# Reading an antibody interface on the ferric uptake regulation protein

The binder covers a mostly helical surface of the bacterial ferric uptake regulation protein, where hydrophobic side chains lie among charged and polar ones. It is an antibody Fv, with heavy and light variable domains.

Target sequence: MNNVNIIESFKRYLKKRGLKWTWQREAIVSLFFAKDVHVSTEELYYEIRKESPKVGYSTVYRTLRLLVEAGLALESRFGDGVVLFEQSHKGKHHDHLICLKCGKIIEFENPKIEEMQKEIAAAKGFQMESHKLEIYGYCRECRE

Starting binder: VH: QVQLQQSGPDVVRPGVSVKISCKGSGYNFKLYFVHWVKQSHAKSLEWIGVINPLLGSIKYNQKFKGKAAITVDKSSSTAYLELARLTSEDSAIYYCASNGVASRTLYWGQGTSVTVSS VL: DIVLTQSPATLSVTPGDSVSLSCRASQTVDDNLHWYQQKSHESPRLLIKYASVLESGIPSRFSGSGSGTDFTLSINSVETEDFGMYFCQQQYDFPLTFGAGTKLELK

Here is the predicted structure of the unmutated complex.
């Protein structure tokens, strides 16, 4: 799905919710879709405030939440309480290795794991829409 | 910093179309809206429309729907305004102007004069 | 559409005079009101952004005030280089709109 189709889908979602496509929402959405990996609310908030200091933190967070509700973003919570958002990329996503000691997050992607997940869902009669895989352990620096 | 360089002046006959270019430099082009503004003989300024190069969204002033078409070429950091079926009323200076997606102030190109003469 | 009404249409002054230019919006634009100077055959030059913030490189004799619907551009001690057209512009809502301008000219 290209950016034009994604944005029209989001605008339809906003209209369904009785919400407007505002300049603040367009700014936040534009900055979000310019990111290649994940981004925190704080990161976008500080970037927007460089040029528009009256845009509030809650406005940024609520817009990111609306993207998640519309199926255009994924929210991930990590061990130190950090919440990150990433684009919902069909067929390409990042799973996470999380260090229990230092909190280091290592992103990975493995097609064999993806195929196994699809096979399990199909064998159980599931129509898979999404999944999350988080592996907890100790990074190279923290293992004994 | 933001620099907008427009194509040179055009003198054209009624009924044809013209395409004006606006090349941006010194910034991340896809994170800046590109607006087009008409300044007529009476020196009044009229907003024609805007394109978001990253998202591909376009909004037109209703007055210019059917007259104006706004496009971009992201690879060359260039926006275009095409004006169709020109009449003498289309003779004006046309500006491109840009703001960053998080900003509400405009940086202006130097303007492009379009003269429609028989 | 948000209508911006500028007054006066023309302001004739002697260098050294202090002047105020008015811009009134038909509905609130909060502080998304900007002031431009335009001299003959030039593109608009931003003077004041967000109603009251002086743009970098603009002389301190220029100042802006107001919010909502009523806005003022002030020039303290006009200089000969200040003659020209002055426009207000809103970017609160689409379509973007401009005032008709105030011409500042030598008396």
């Amino acid at each position: 799905m290209n950016n034009v189709n994604i944005i029209e889908s989001f605008k339809r979602y906003l209209k369904k919710r009785g919400l407007k496509w505002t300049w603040q929402r367009e700014a936040i959405v534009s900055l979000f879709f310019a990111k290649d990996v994940h981004v925190s609310t704080e990161e976008l908030y500080y970037e927007i405030r460089k040029e528009s200091p009256k845009v509030g933190y809650s406005t940024v967070y609520r817009t990111l939440r609306l993207l998640v509700e519309a199926g255009l973003a994924l929210e991930s919570r990590f061990g130190d309480g950090v919440v990150l958002f990433e684009q919902s990329h069909k067929g390409k996503h990042h799973d996470h290795l999380i260090c229990l000691k230092c909190g280091k997050i290592i992103e990975f992607e493995n097609p064999k794991i993806e195929e196994m997940q699809k096979e399990i869902a199909a064998a159980k009669g599931f129509q898979m829409e999404s999944h999350k895989l988080e592996i907890y352990g100790y990074c190279r620096e923290c293992r004994e | 910093q933001v620099q907008l360089q427009q194509s040179g002046p055009d003198v054209v006959r009624p009924g044809v179309s013209v395409k004006i270019s606006c090349k941006g430099s010194g910034y991340n082009f896809k994170l800046y809206f590109v607006h087009w503004v008409k300044q007529s003989h009476a020196k009044s300024l009229e907003w024609i429309g805007v394109i978001n190069p990253l998202l591909g969204s376009i909004k037109y002033n209703q007055k210019f729907k059917g007259k104006a078409a706004i496009t971009v070429d992201k690879s060359s950091s260039t926006a275009y305004l095409e004006l169709a079926r020109l009449t003498s009323e289309d003779s004006a200076i046309y500006y491109c102007a840009s703001n960053g997606v998080a900003s509400r102030t405009l940086y202006w190109g130097q303007g492009t004069s379009v003269t429609v003469s028989s | 559409d948000i209508v911006l009404t500028q007054s006066p249409a023309t302001l004739s002054v002697t260098p050294g005079d202090s002047v105020s230019l008015s811009c009134r919006a038909s509905q609130t634009v909060d502080d998304n009101l900007h002031w431009y100077q335009q001299k003959s055959h030039e593109s608009p030059r931003l003077l004041i952004k967000y109603a009251s913030v002086l743009e970098s490189g603009i002389p301190s004799r220029f100042s802006g005030s107001g919010s909502g619907t009523d806005f003022t551009l002030s020039i303290n001690s006009v200089e000969t280089e200040d003659f020209g057209m002055y426009f207000c512009q809103q970017q609160y809502d689409f379509p973007l709109t401009f005032g008709a301008g105030t011409k500042l000219e030598l008396k």

Binder residues carry H: or L: for the heavy or light chain, and unprefixed residues belong to the target. Numbering is sequential along each chain and follows no antibody scheme. All complexes here are modeled, so structures and binding outcomes alike are predictions rather than measurements. Each trial makes one replacement in the template, meaning the best design so far.

## Trial 1: H:A102Y

The first replacement is A to Y at position H:102, in CDR-H3. The alanine rests against I48, and its backbone hydrogen-bonds to S52. Given this replacement, the binder is predicted to bind much worse, so the template stays. The variant has no reliable modeled placement on the target. A plausible reading is that the space beside I48 suits a methyl group and cannot take a ring.

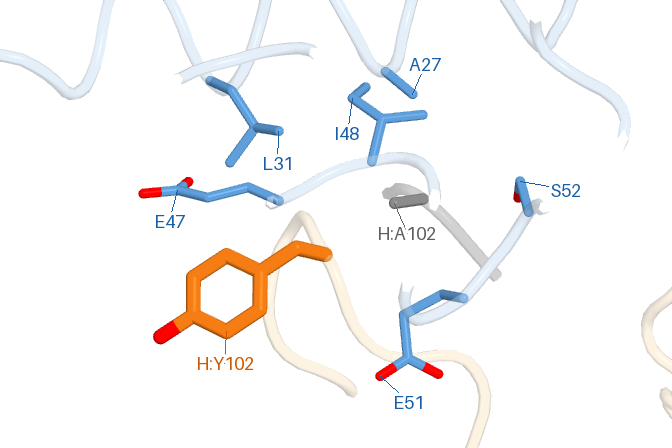
A to Y at H:102 near L31, I48, E51 and S52, with the old side chain gray, the new one orange and target residues blue. The close-ups each come from a single predicted structure, whose polar contacts are dashed; the text counts only contacts that most of the models share.

## Trial 2: H:R104W

Next comes R to W at position H:104, where the CDR-H3 arginine lies against W23. In this variant, the predicted hold on the target is far weaker, and the template stays as it is. No dependable binding arrangement emerges. Arginine can lay its flat, positive tip on an aromatic ring, an interaction that a rigid, neutral indole may be unable to replace.

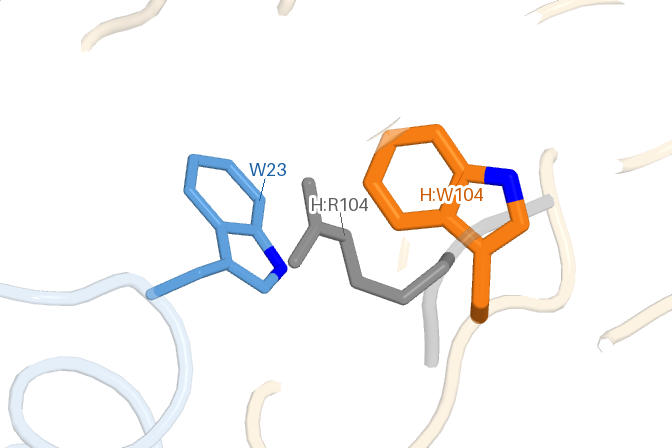
R to W at H:104, shown with W23.

## Trial 3: H:N52I

This trial makes N to I at position H:52, in CDR-H2. The asparagine hydrogen-bonds to E26 and S30. The computed verdict is strongly detrimental, and the asparagine stays. The modeled complex becomes uncertain. Isoleucine is similar in size, but its side chain cannot form hydrogen bonds, which probably leaves these polar target groups without a partner.

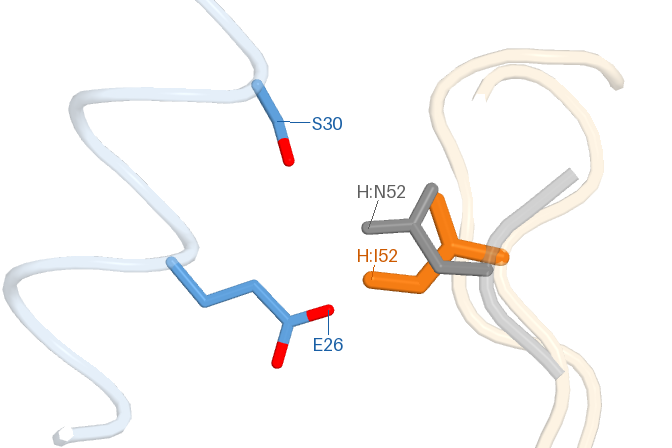
N to I at H:52 beside E26 and S30, with the variant overlaid on the earlier design's pose.

## Trial 4: L:Y50M

In CDR-L2, the replacement is Y to M at position L:50. The tyrosine only grazes E51 and S52. The variant roughly matches the template in predicted binding and is not adopted. Methionine makes no lasting contact with the target, which suggests that the ring contributes little at this edge of the site.

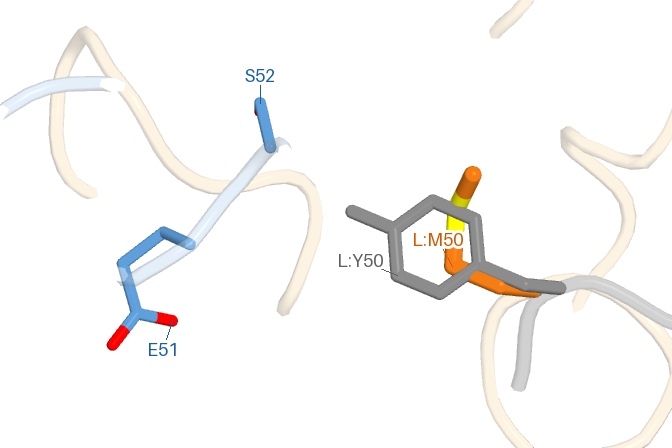
Y to M at L:50, shown with E51 and S52.

## Trial 5: L:F94N

Here the replacement is F to N at position L:94, a CDR-L3 residue with no consistent target contact. The change seems to help predicted binding, and the variant becomes the template. Asparagine does not engage the target either, so the contacts do not explain the gain. An indirect effect on neighboring loops is conceivable but unproven.

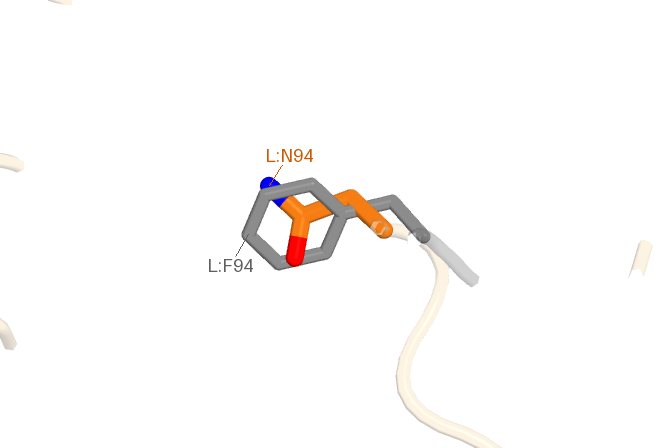
F to N at L:94, with no target residue near enough to be drawn.

## Trial 6: H:A102G

The template, now carrying L:N94, receives A to G at position H:102. The alanine touches I48 and bonds through its backbone to S52. Predicted binding drops sharply, so alanine stays. As with tyrosine, the binder cannot be placed with confidence. Glycine removes the methyl group and may loosen the loop. Taken together, the two variants suggest a close fit that tolerates neither added bulk nor a gap.

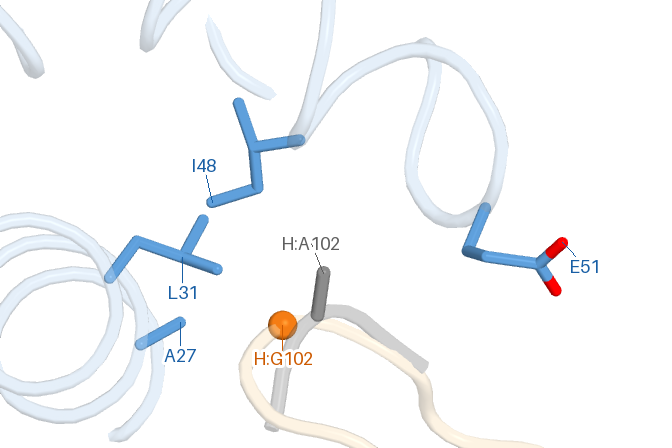
A to G at H:102 near A27, L31, I48 and E51, with the variant overlaid on the earlier design's pose.

## Trial 7: H:S103E

One residue along, the replacement is S to E at position H:103. The serine sits against E51. With this replacement, the binder is expected to bind much worse, and the template is unchanged. The glutamate still contacts E51, but now brings a negative charge close to another. Repulsion is a likely contributor, and the longer side chain may also fit poorly.

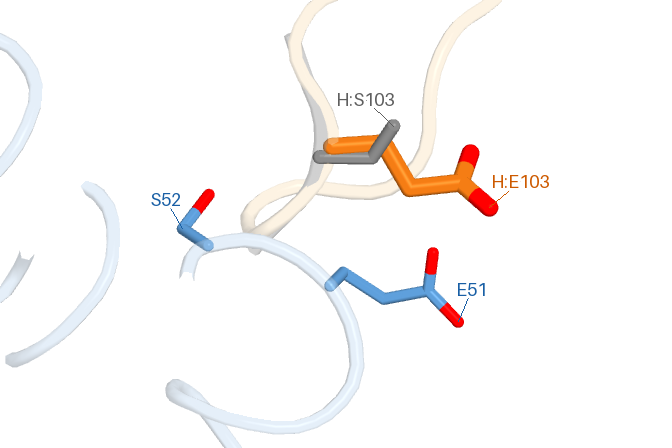
S to E at H:103, shown with E51 and S52.

## Trial 8: H:R104F

This trial makes R to F at position H:104, exchanging the arginine that leans on W23. The variant's predicted hold is far weaker, and it is set aside. Again the complex has no trustworthy arrangement. Phenylalanine is smaller than tryptophan yet fares similarly, so the trouble probably lies in losing arginine's charge or flexible reach more than in ring size.

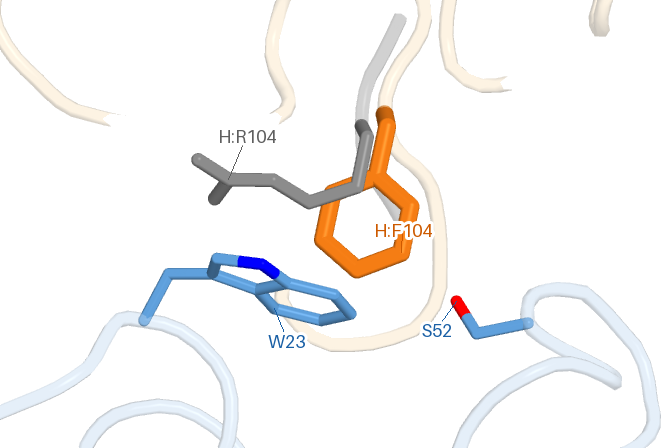
R to F at H:104, shown with W23 and S52.

## Trial 9: H:L54F

Back in CDR-H2, the replacement is L to F at position H:54. In the current template, the leucine nestles against S30, F33 and A34. The computed verdict is heavily detrimental, so leucine stays.

Phenylalanine keeps F33 and A34, touches N3 and forms a backbone hydrogen bond to it, but loses S30. Elsewhere, L:D31 gains contact with K54. The larger ring may shift the loop out of its seat, though the contacts alone do not account for so large a loss.

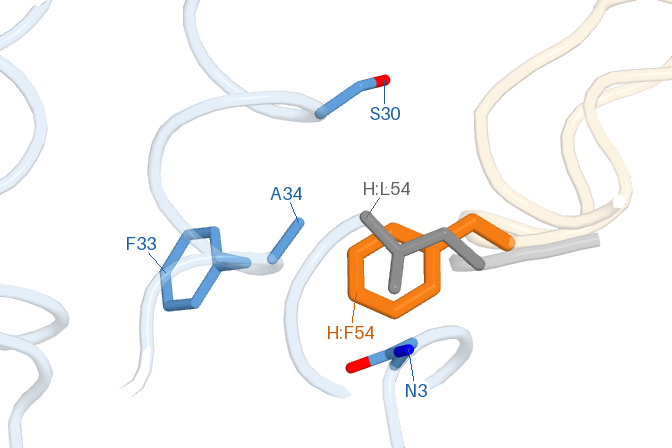
L to F at H:54 among N3, S30, F33 and A34.

## Trial 10: H:S57Y

The next replacement is S to Y at position H:57, also in CDR-H2. The serine hydrogen-bonds to E26 in the starting design but only brushes it in the current template. The variant underperforms the template in predicted binding and is not kept.

Tyrosine reaches I7 and K11 and hydrogen-bonds to K11, while the bond from H:N52 to E26 disappears. The new contacts may come at the expense of a more valuable one, consistent with trial 3.

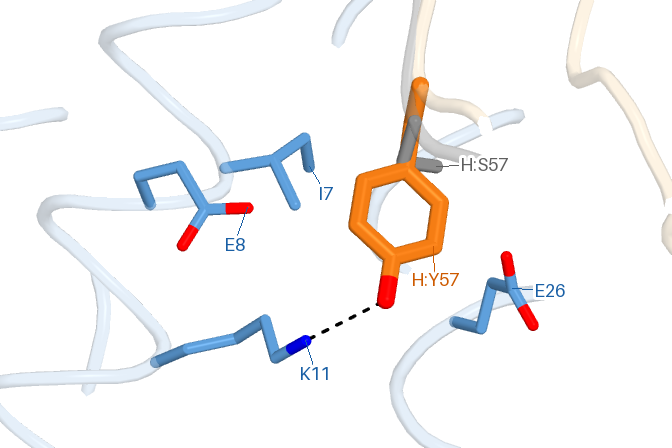
S to Y at H:57, shown with I7, E8, K11 and E26.

## Trial 11: H:R104K

This trial makes R to K at position H:104, where arginine meets W23. The change seems to hurt predicted binding, though less than either aromatic replacement, and arginine stays.

Lysine still lies against W23, and H:L31 gains contacts with the target's S30 and L31. The ordering of the variants suggests that a long, positive side chain supplies part of what is needed, and that arginine's flat guanidinium group suits the ring better than lysine's amine.

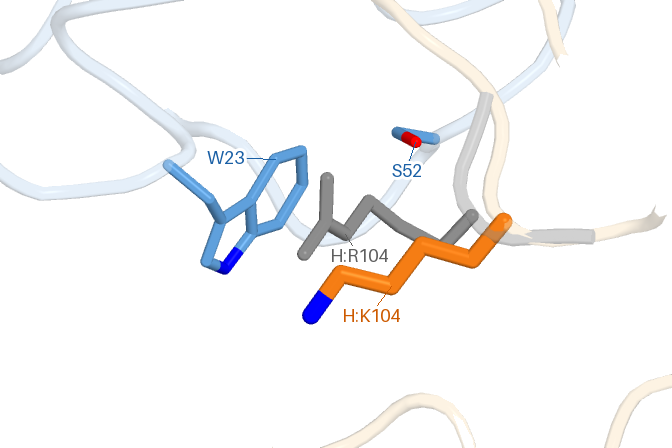
R to K at H:104, shown with W23 and S52.

## Trial 12: H:S103L

Here the replacement is S to L at position H:103, the serine next to E51. Predicted binding falls steeply, and the template stands. Leucine makes only glancing contact with E51, which H:A102 now touches, hinting at a shifted loop. Since a neutral side chain also loses, repulsion cannot be the whole story at this position. Small size, perhaps together with the hydroxyl group, appears to matter.

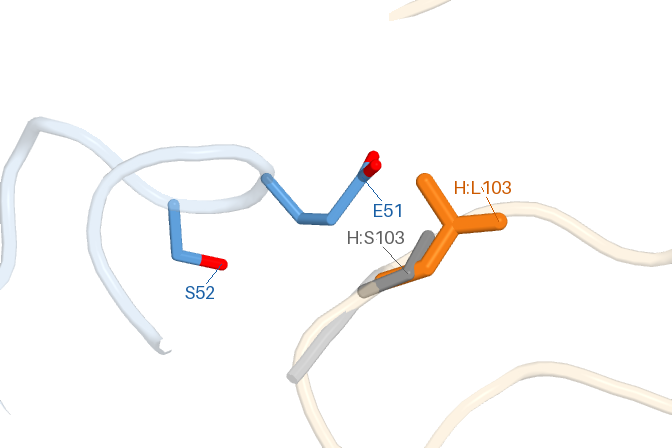
S to L at H:103, shown with E51 and S52.

## Trial 13: H:G100Y

The replacement is G to Y at position H:100, a CDR-H3 glycine with no persistent target contact. Given this replacement, the binder is predicted to bind better, and the variant becomes the template.

Tyrosine settles against L31 and E51 and hydrogen-bonds to E47. It probably fills unused space, with its ring covering the hydrophobic L31 and its hydroxyl well suited to a carboxylate.

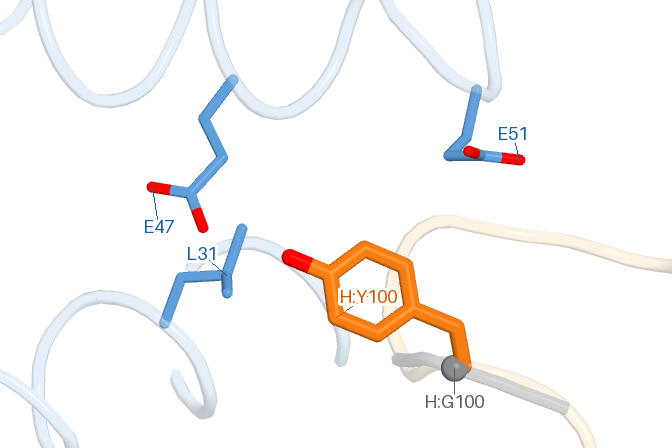
G to Y at H:100, shown with L31, E47 and E51.

## Trial 14: H:Y100V

This trial makes Y to V at position H:100, exchanging the tyrosine that contacts L31, E51 and E47. The variant's predicted hold is far weaker, so tyrosine stays. No convincing placement on the target remains. Valine lacks both the reach and the hydroxyl. Because glycine does support a modeled complex, lost contacts seem an incomplete explanation, and valine's branching next to the backbone may also strain the loop.

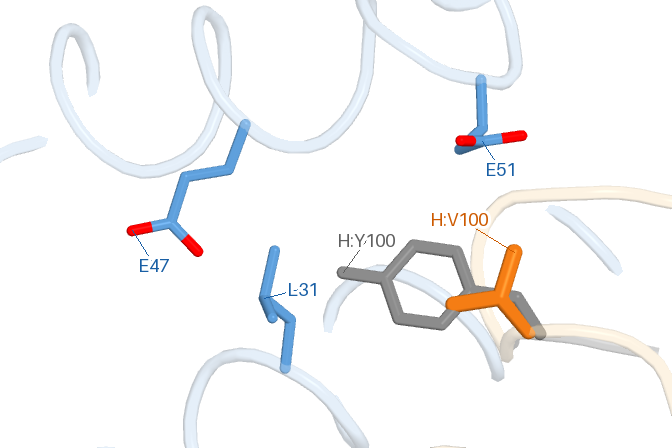
Y to V at H:100, shown with L31, E47 and E51.

## What the target wants from a binder

The best design comes from trial 13 and carries F to N at position L:94 and G to Y at position H:100. Its interface is modeled with confidence, and its predicted binding is far better than that of the starting design.

Final binder: VH: QVQLQQSGPDVVRPGVSVKISCKGSGYNFKLYFVHWVKQSHAKSLEWIGVINPLLGSIKYNQKFKGKAAITVDKSSSTAYLELARLTSEDSAIYYCASNYVASRTLYWGQGTSVTVSS VL: DIVLTQSPATLSVTPGDSVSLSCRASQTVDDNLHWYQQKSHESPRLLIKYASVLESGIPSRFSGSGSGTDFTLSINSVETEDFGMYFCQQQYDNPLTFGAGTKLELK

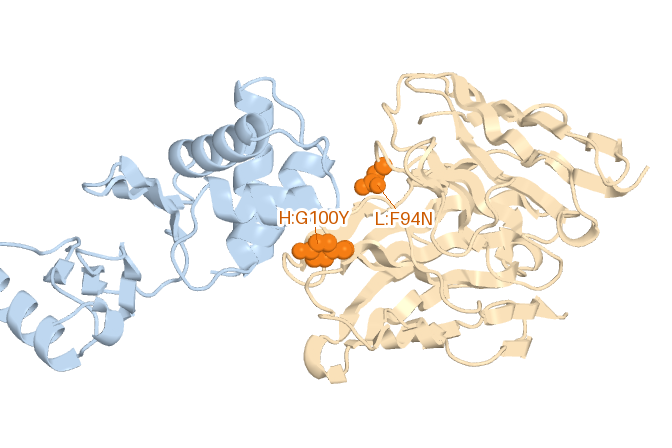
The whole final complex, with the target pale blue, the binder pale orange and the side chains that differ from the start as orange spheres.

The predictions favor an interface carried mainly by CDR-H3 and CDR-H2. In CDR-H3, they favor tyrosine at H:100 to span L31, E47 and E51, alanine at H:102 against I48, a small serine at H:103 beside E51, and arginine at H:104 on W23. In CDR-H2, they favor asparagine at H:52 for hydrogen bonds to E26 and S30, leucine at H:54 against S30 and A34, and serine over tyrosine at H:57.

Other modeled contacts remain untested: H:F33 with E26, H:L55 with V4, I7, S30 and F33, H:V101 with S30 and L31, and the salt bridge from L:D31 to K54. L:50 appears tolerant, and L:94 prefers asparagine to phenylalanine for reasons the contacts leave open.

The predictions argue against aromatic rings at H:54, H:57, H:102 and H:104, lysine at H:104, glycine at H:102, valine at H:100, a hydrophobic residue at H:52, and a larger or acidic one at H:103. Added bulk is favored only at H:100, where tyrosine finds new partners while the neighboring CDR-H3 contacts stay in place.